# Nanobody side chains against a Deinococcus DUF2470 protein

The target is a DUF2470 domain-containing protein from an unclassified Deinococcus, possibly just one domain of it.

Target sequence: MTTLPHLSAEEAAAIIDHVNEDHPAELLLLARAFTPAPTPDAAAVTALYPDGLDLQVTHAAGQDTYRVPFTTTDVPPKGRLRATVAAARAQLNEQP

Starting nanobody, numbered sequentially along the chain: EVQLVESGGGLVQAGGSLRLSCVASGITLSDLLLAWYRQPPGNERDWVATIGNDITLYADSVKGRFTVSRDNAKNTLYLQMNSLEPEDTATYYCWDPRYRIWGQGTLVTVSS

Backbone model:
């Protein structure tokens, strides 16, 4: 398995700062769709990788960190997160 | 009726290998994300590996030793475990995020 093209430390930090400040509702969608966290109350990105991210999820029992892969890596890094949020939203609308 | 059934666990000596399977019935396994977790005796469930559309992710403790894969035709998720260590002893579960369901688990015991 080959590693994907790198994501510079500066790019990662900028994306993390932006999404944590400006997109907390979307991060909560990721926690609800793609982590087993019970009834998540909030979520924040704590690390960003070329193929995914670490999501710190706050819930009634405390905080846990989960690794969430991007649903595609065929686009530049900002698009990967956007695609993953879109997939989360779609899945939550489909849940039985 | 909707089930995930893990199998392939057992007793193995350190350094050995096992391949776990997770077969879904009543549903088609998610084509977005599927995961393996494990629960060591007396502990909480820990994340092991996730397979997505084009990528796989592994916990640091298993990276290089475990490989996750899927066979969509058989509606099955696999975990190939090589170079097993006693610390890998746990009940292994597959998890489908779309239905938020767990299987019954399959016990892996690694003797030193």
């Amino acid at each position: 398995m080959t590693t994907l093209p790198h994501l510079s430390a500066e790019e990662a930090a900028a994306i993390i700062d932006h999404v944590n400040e400006d997109h907390p509702a979307e991060l909560l969608l990721l926690a609800r769709a793609f982590t087993p966290a019970p009834t998540p109350d909030a979520a924040a990105v704590t690390a960003l990788y070329p193929d995914g991210l670490d999501l710190q999820v706050t819930h009634a029992a405390g905080q846990d960190t989960y690794r969430v892969p991007f649903t595609t890596t065929d686009v530049p890094p900002k698009g990967r997160l956007r695609a993953t949020v879109a997939a989360a939203r779609a899945q939550l609308n489909e849940q039985p | 009726e909707v089930q995930l059934v893990e199998s392939g666990g057992g007793l193995v000596q350190a350094g050995g290998s096992l391949r776990l399977s997770c077969v879904a019935s009543g549903i088609t396994l998610s084509d977005l994300l599927l995961a393996w977790y494990r629960q060591p005796p007396g502990n909480e469930r820990d994340w092991v590996a996730t397979i997505g559309n084009d990528i796989t992710l592994y916990a640091d403790s298993v990276k290089g030793r475990f490989t996750v894969s899927r066979d969509n035709a058989k509606n099955t998720l696999y975990l190939q475990m090589n170079s097993l260590e006693p610390e890998d002893t746990a009940t292994y579960y597959c998890w489908d995020p779309r239905y938020r369901i767990w299987g019954q688990g399959t016990l892996v015991t690694v003797s030193s």

Every structure and binding outcome here is a computed prediction, and none comes from a lab measurement.

## CDR1 and CDR3 around the target's helices

The first design is S30N+R100F, and per the model, binding moves downward from the starting baseline. In CDR1, S30 has no consistent contact with the target. In CDR3, R100 hydrogen-bonds to the backbone of target R32, T35 and A37. Arginine can donate to several carbonyls at once and a phenyl ring cannot, which makes R100F the likelier cause. The variant has no reliable docked position, though, so its contacts can't be checked.

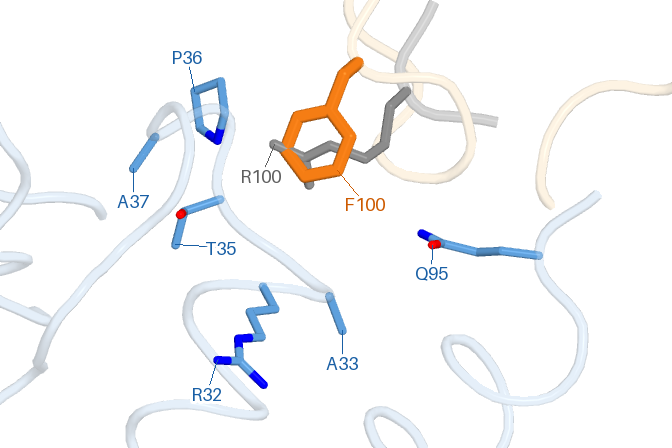
R100F near target R32, T35 and A37, with the old side chain in gray, the new one in orange and the target's residues in blue. Here and below, any dashes link polar atoms that lie close in one sampled model; some don't hold up in repeat predictions, and the text doesn't count them.

With L32Y+R98D in place, predicted binding is far weaker than the baseline's. Binder L32, in CDR1, only grazes target F34, T71, A87 and Q91, while R98 in CDR3 rests against target Q91. One swap adds bulk and a hydroxyl, and the other shortens a side chain and reverses its charge. The model can't place this variant with confidence, and either swap could be responsible.

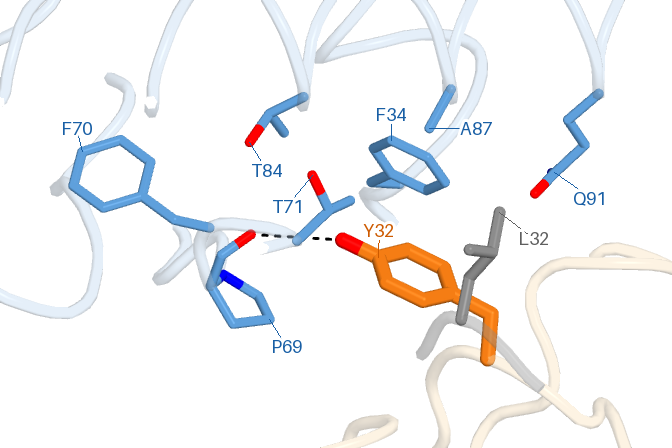
L32Y with target F34, T71, A87 and Q91.

For L32T+N53D, computed binding goes down. Threonine is shorter and more polar than leucine, and N53D puts a negative charge on a CDR2 residue that just brushes target T71. The docking is again uncertain, and such light original contacts do little to explain the drop.

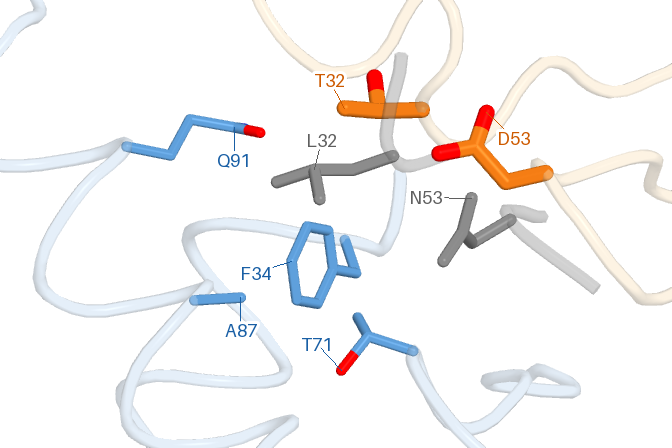
L32T+N53D beside target F34, T71, A87 and Q91.

Next is P97Q alone, which the model says moves binding upward. In CDR3, P97 lies against target F34 and hydrogen-bonds through its backbone to target Q91. Q97 packs against both and forms a hydrogen bond to the backbone of target A33. Glutamine's reach and polar tip plausibly suit this mix of aromatic and polar surface. Elsewhere, R98 loosens its contact with Q91, and binder D54 no longer sits near the like-charged target D74, which may also help. Q97 joins the baseline.

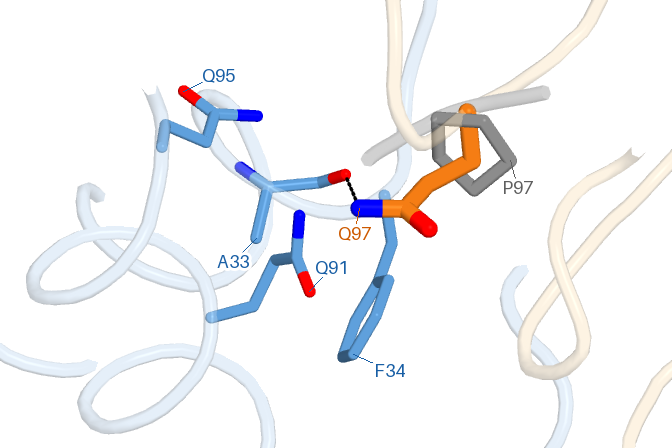
P97Q with target A33, F34, Q91 and Q95.

Q97L+R98T leaves predicted binding far weaker than this new baseline. Leucine is about the size of glutamine but has no amide for hydrogen bonding. R98 by now only skims target Q91 and Q95, so the loss of Q97 looks more important. That remains an inference, since both change together and no dependable complex emerges.

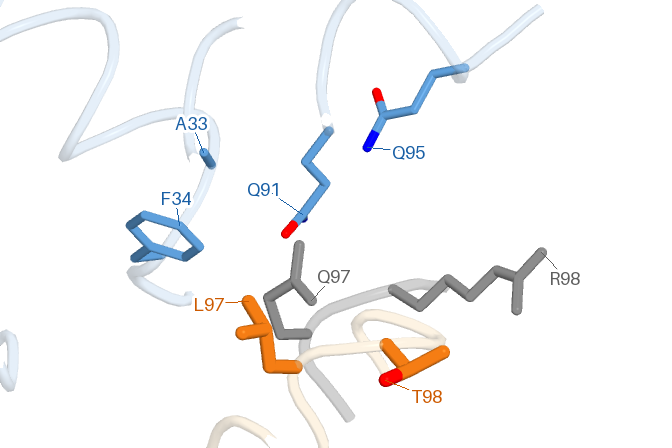
Q97L+R98T near target A33, F34, Q91 and Q95.

## The surface around target F34 and P69

With L32F+I55P, modelled binding goes down. In the baseline, binder L32 packs against target F34 and Q91, but F32 here keeps only Q91. In CDR2, I55 leans on target F70, whereas P55 merely brushes target T73. Both positions lose packing, and proline's restricted backbone may also reshape CDR2, so the drop can't be assigned to one swap.

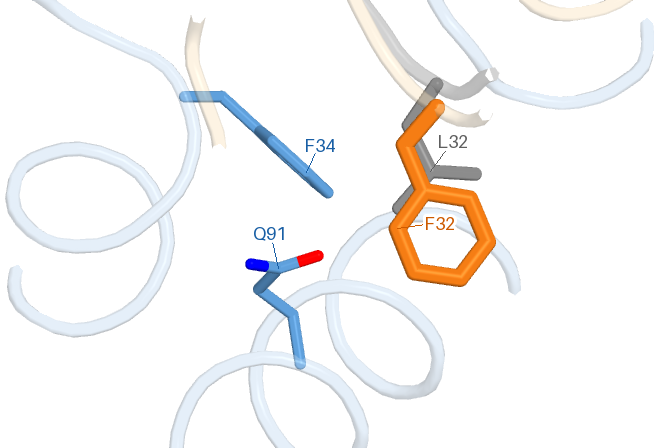
L32F next to target F34 and Q91.

Per the model, L32T+R100F sends binding far below the baseline. Threonine offers less nonpolar surface to target F34 and Q91, and phenylalanine can't replace the bonds from R100 to the target's backbone. No credible binding mode is found. Each swap has already appeared in another design that lost ground, but neither has been tried alone.

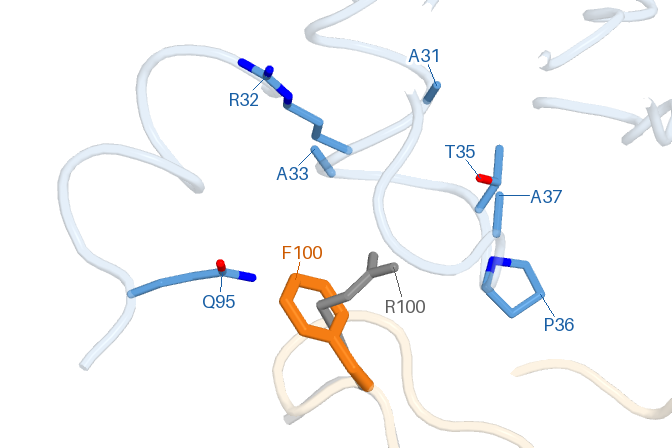
R100F near target R32, T35 and A37, with the variant overlaid on the earlier design's pose.

With L32F+G52M, predicted binding is stronger than the baseline's. This time F32 holds both target F34 and Q91. In CDR2, G52 has no side chain and no lasting contact, while M52 reaches target P69, on a strand, and T71 in the following loop. Binder Y99 also gains contact with target P96.

A flexible, nonpolar methionine plausibly fills space that glycine leaves empty. L32F fares differently alongside I55P, so its partner evidently matters, but the benefit here belongs to the pair. Both swaps are carried forward.

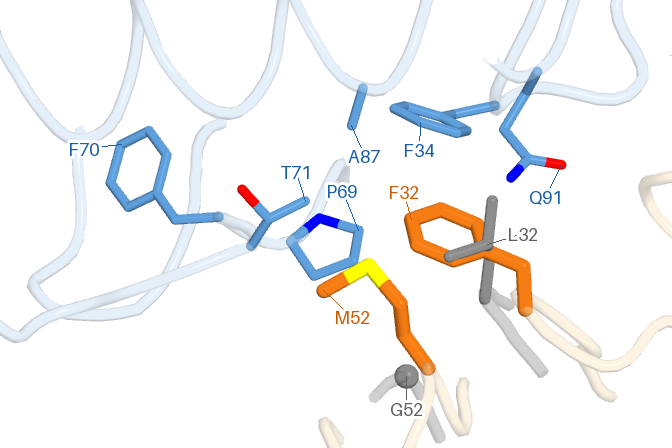
L32F+G52M with target F34, P69, T71 and Q91.

For I55P+W95L, computed binding falls steeply. I55 now makes only glancing contact with target F70 and T71. In CDR3, however, W95 spreads across target F34, T35 and P36, where a helix runs into a loop. Leucine probably can't cover that stretch as the broad indole does. The variant's placement is unresolved, and the proline may share the blame.

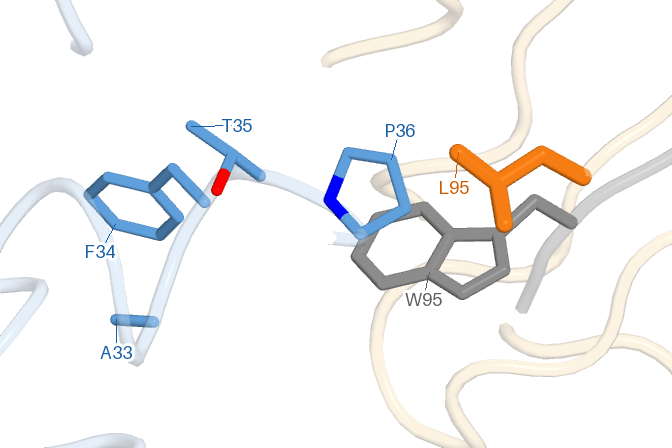
W95L beside target F34, T35 and P36.

The model has F32Y+M52F moving binding downward from the baseline. Y32 still packs against target F34 and Q91, and F52 keeps target P69 and T71 while adding F70. The contacts don't explain this result. A poorly accommodated hydroxyl or a stiffer side chain at 52 could carry a cost, but touching more residues is clearly no guarantee of a better prediction.

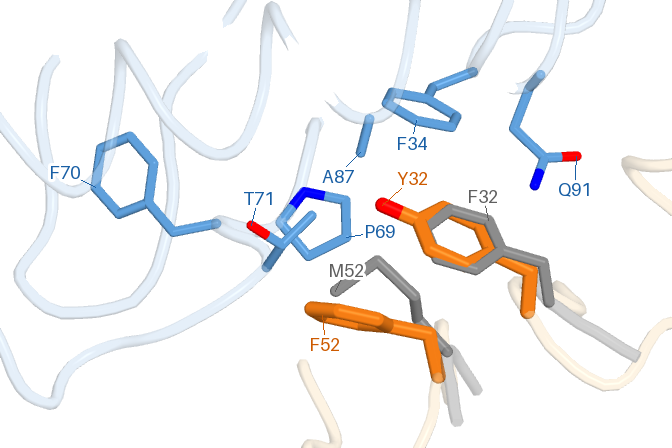
F32Y+M52F with target F34, P69, F70, T71 and Q91.

## CDR3 along the target's helix end and tail

With F32Q+R100L, predicted binding is far weaker than the baseline's. Glutamine removes the binder's ring beside target F34. Leucine is nonpolar and can't reproduce the hydrogen bonds from R100 to target R32, T35 and A37. R100 also lies against target Q95 in this baseline. Two sets of contacts are at stake together, and the model settles on no convincing pose.

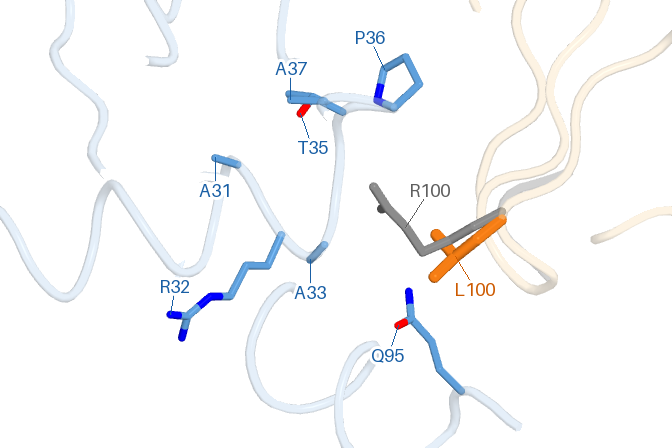
R100L near target R32, T35, A37 and Q95.

For F32Y+W95Y, modelled binding goes down. Y32 keeps target Q91 but loses F34, and Y95 retains only P36 from the stretch that tryptophan covers. The neighbors adjust: binder M52 reaches F34, while binder Q97 packs against target A33 and trades a hydrogen bond with Q91 for one to the T35 backbone. These new contacts apparently don't compensate. Together with W95L, this suggests that position 95 benefits from tryptophan's full size.

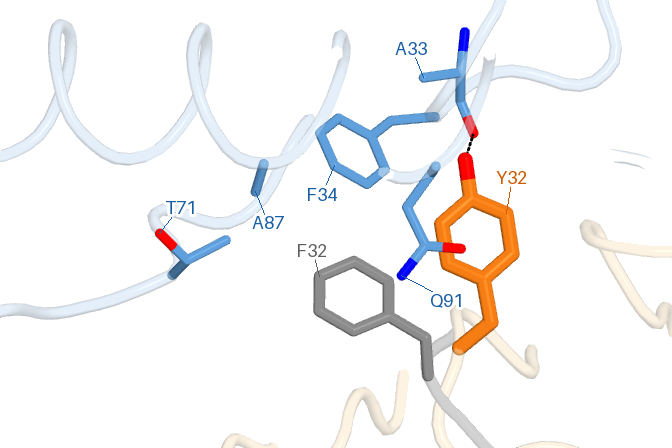
F32Y with target A33, F34, A87 and Q91.

After R98W+R100E, the model puts binding far below the baseline. R98 has only light contact with target E94, Q95 and P96, at the chain's C-terminal end, and tryptophan brings a large ring to that edge. R100E replaces a hydrogen-bond donor with a carboxylate, a poor partner for backbone carbonyls. That is the more obvious mismatch, although the docking is too uncertain to confirm it.

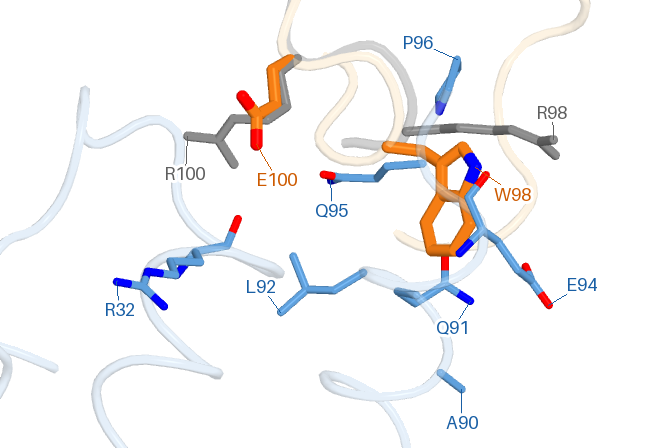
R98W+R100E near target R32, E94, Q95 and P96, with the variant overlaid on the earlier design's pose.

With Y58W+Y99D, predicted binding is far weaker than the baseline's. Position 58, in CDR2, stays out of regular contact as either residue. In CDR3, Y99 packs against target P96, and D99 loses that contact without finding another. Aromatic rings sit well against proline, while a short, charged aspartate offers little comparable surface. This is the visible loss, though an indirect effect of Y58W is possible.

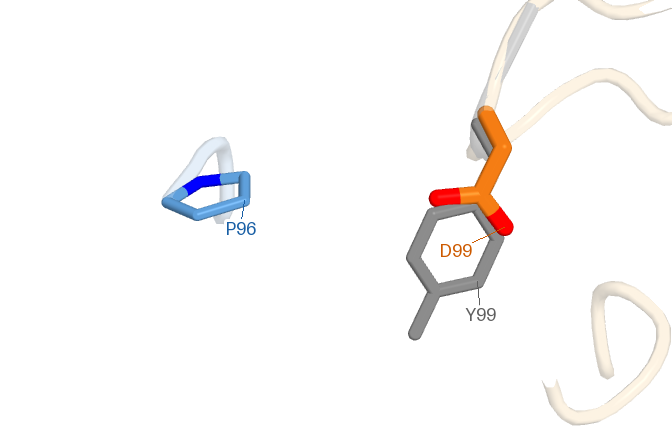
Y99D beside target P96.

For F32S+R100V, computed binding drops sharply. Serine is probably too small to span target F34 and Q91, and valine has neither the reach nor the donors of R100. No trustworthy complex results. The same is true with phenylalanine, leucine or glutamate at 100, each time alongside a second swap.

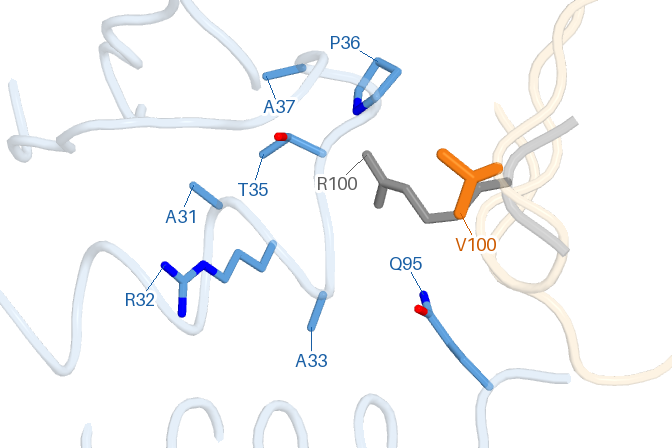
R100V near target R32, T35, A37 and Q95.

## CDR2 and the edges of the interface

Per the model, I55T+L57F moves binding upward from the baseline. In CDR2, I55 only grazes target F70 and T71, and T55 has no persistent contact. F57 packs against target D51 and P69, just as L57 does. The contacts alone don't account for the gain. A ring may fit P69 better, or threonine may suit a mostly exposed position. Both swaps enter the baseline.

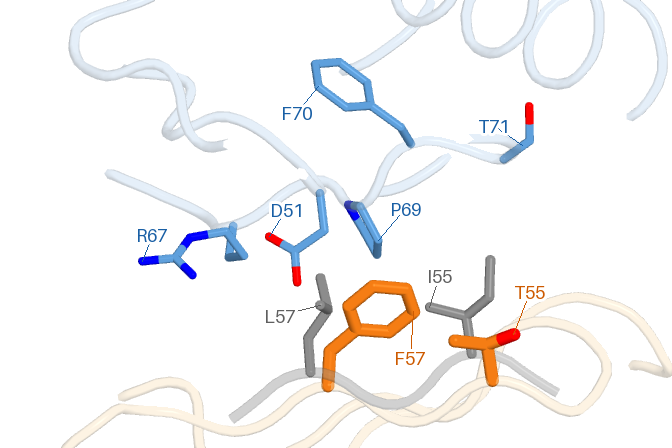
I55T+L57F with target D51, P69, F70 and T71.

With F32Y+R98E, predicted binding is weaker than that baseline's. Y32 keeps target F34 and Q91. E98 still brushes target Q95 and P96 but loses the light contact that R98 has with target E94. Putting a negative charge near that glutamate may be unfavorable. Tyrosine at 32 also accompanies a drop every time it appears, so the two effects can't be separated.

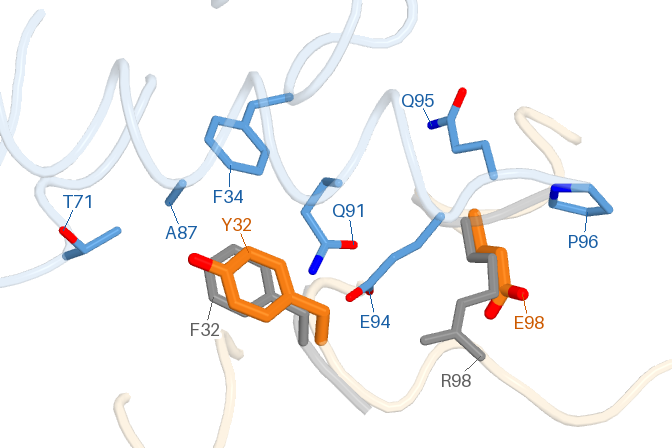
F32Y+R98E with target F34, Q91, E94, Q95 and P96.

## What this target wants

The best design carries L32F+G52M+I55T+L57F+P97Q. Its predicted binding is far stronger than the starting nanobody's, and its interface is modelled with confidence.

Final sequence: EVQLVESGGGLVQAGGSLRLSCVASGITLSDFLLAWYRQPPGNERDWVATIMNDTTFYADSVKGRFTVSRDNAKNTLYLQMNSLEPEDTATYYCWDQRYRIWGQGTLVTVSS

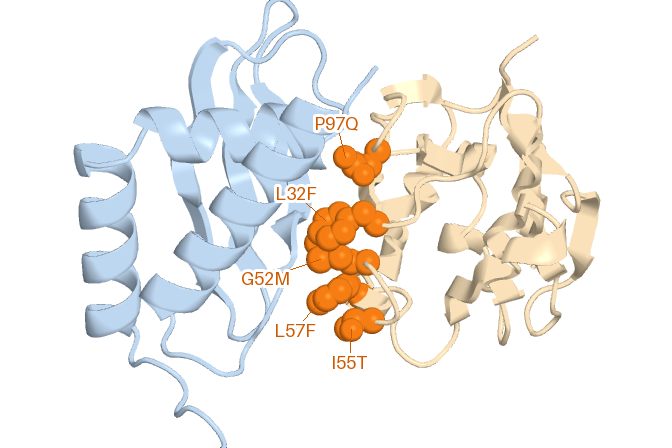
The whole final complex, with the target in pale blue, the binder in pale orange and the side chains that differ from the start as orange spheres.

The predictions favor a binder that surrounds target F34 and covers the adjoining loop. Binder F32, L33, W95 and Q97 all pack against F34, and W95 continues over target T35 and P36. Framework residues Y37 and W102 also meet P36, while W47 lies against target R67, though none of these three is varied.

Polar side chains are favored where they can reach hydrogen-bond partners. Binder R100 bonds to the backbone of target R32, T35 and A37. Binder Q97 ends up bonding to target Q91 and, through its own backbone, to target Q95. P97Q is the only swap whose predicted benefit is seen in isolation.

Around target P69, the predictions favor nonpolar packing from binder M52 and F57, with a small polar T55 out of contact. At target P96, they favor an aromatic partner, binder Y99.

The predictions argue against nonpolar or acidic replacements for R100, smaller side chains at 95, leucine at 97, aspartate at 99 and proline at 55. They also disfavor phenylalanine at 52, tyrosine or smaller polar residues at 32, and replacing R98 with an acid, threonine or tryptophan. All of these warnings come from paired swaps, so they are firmer for the combinations than for any single residue.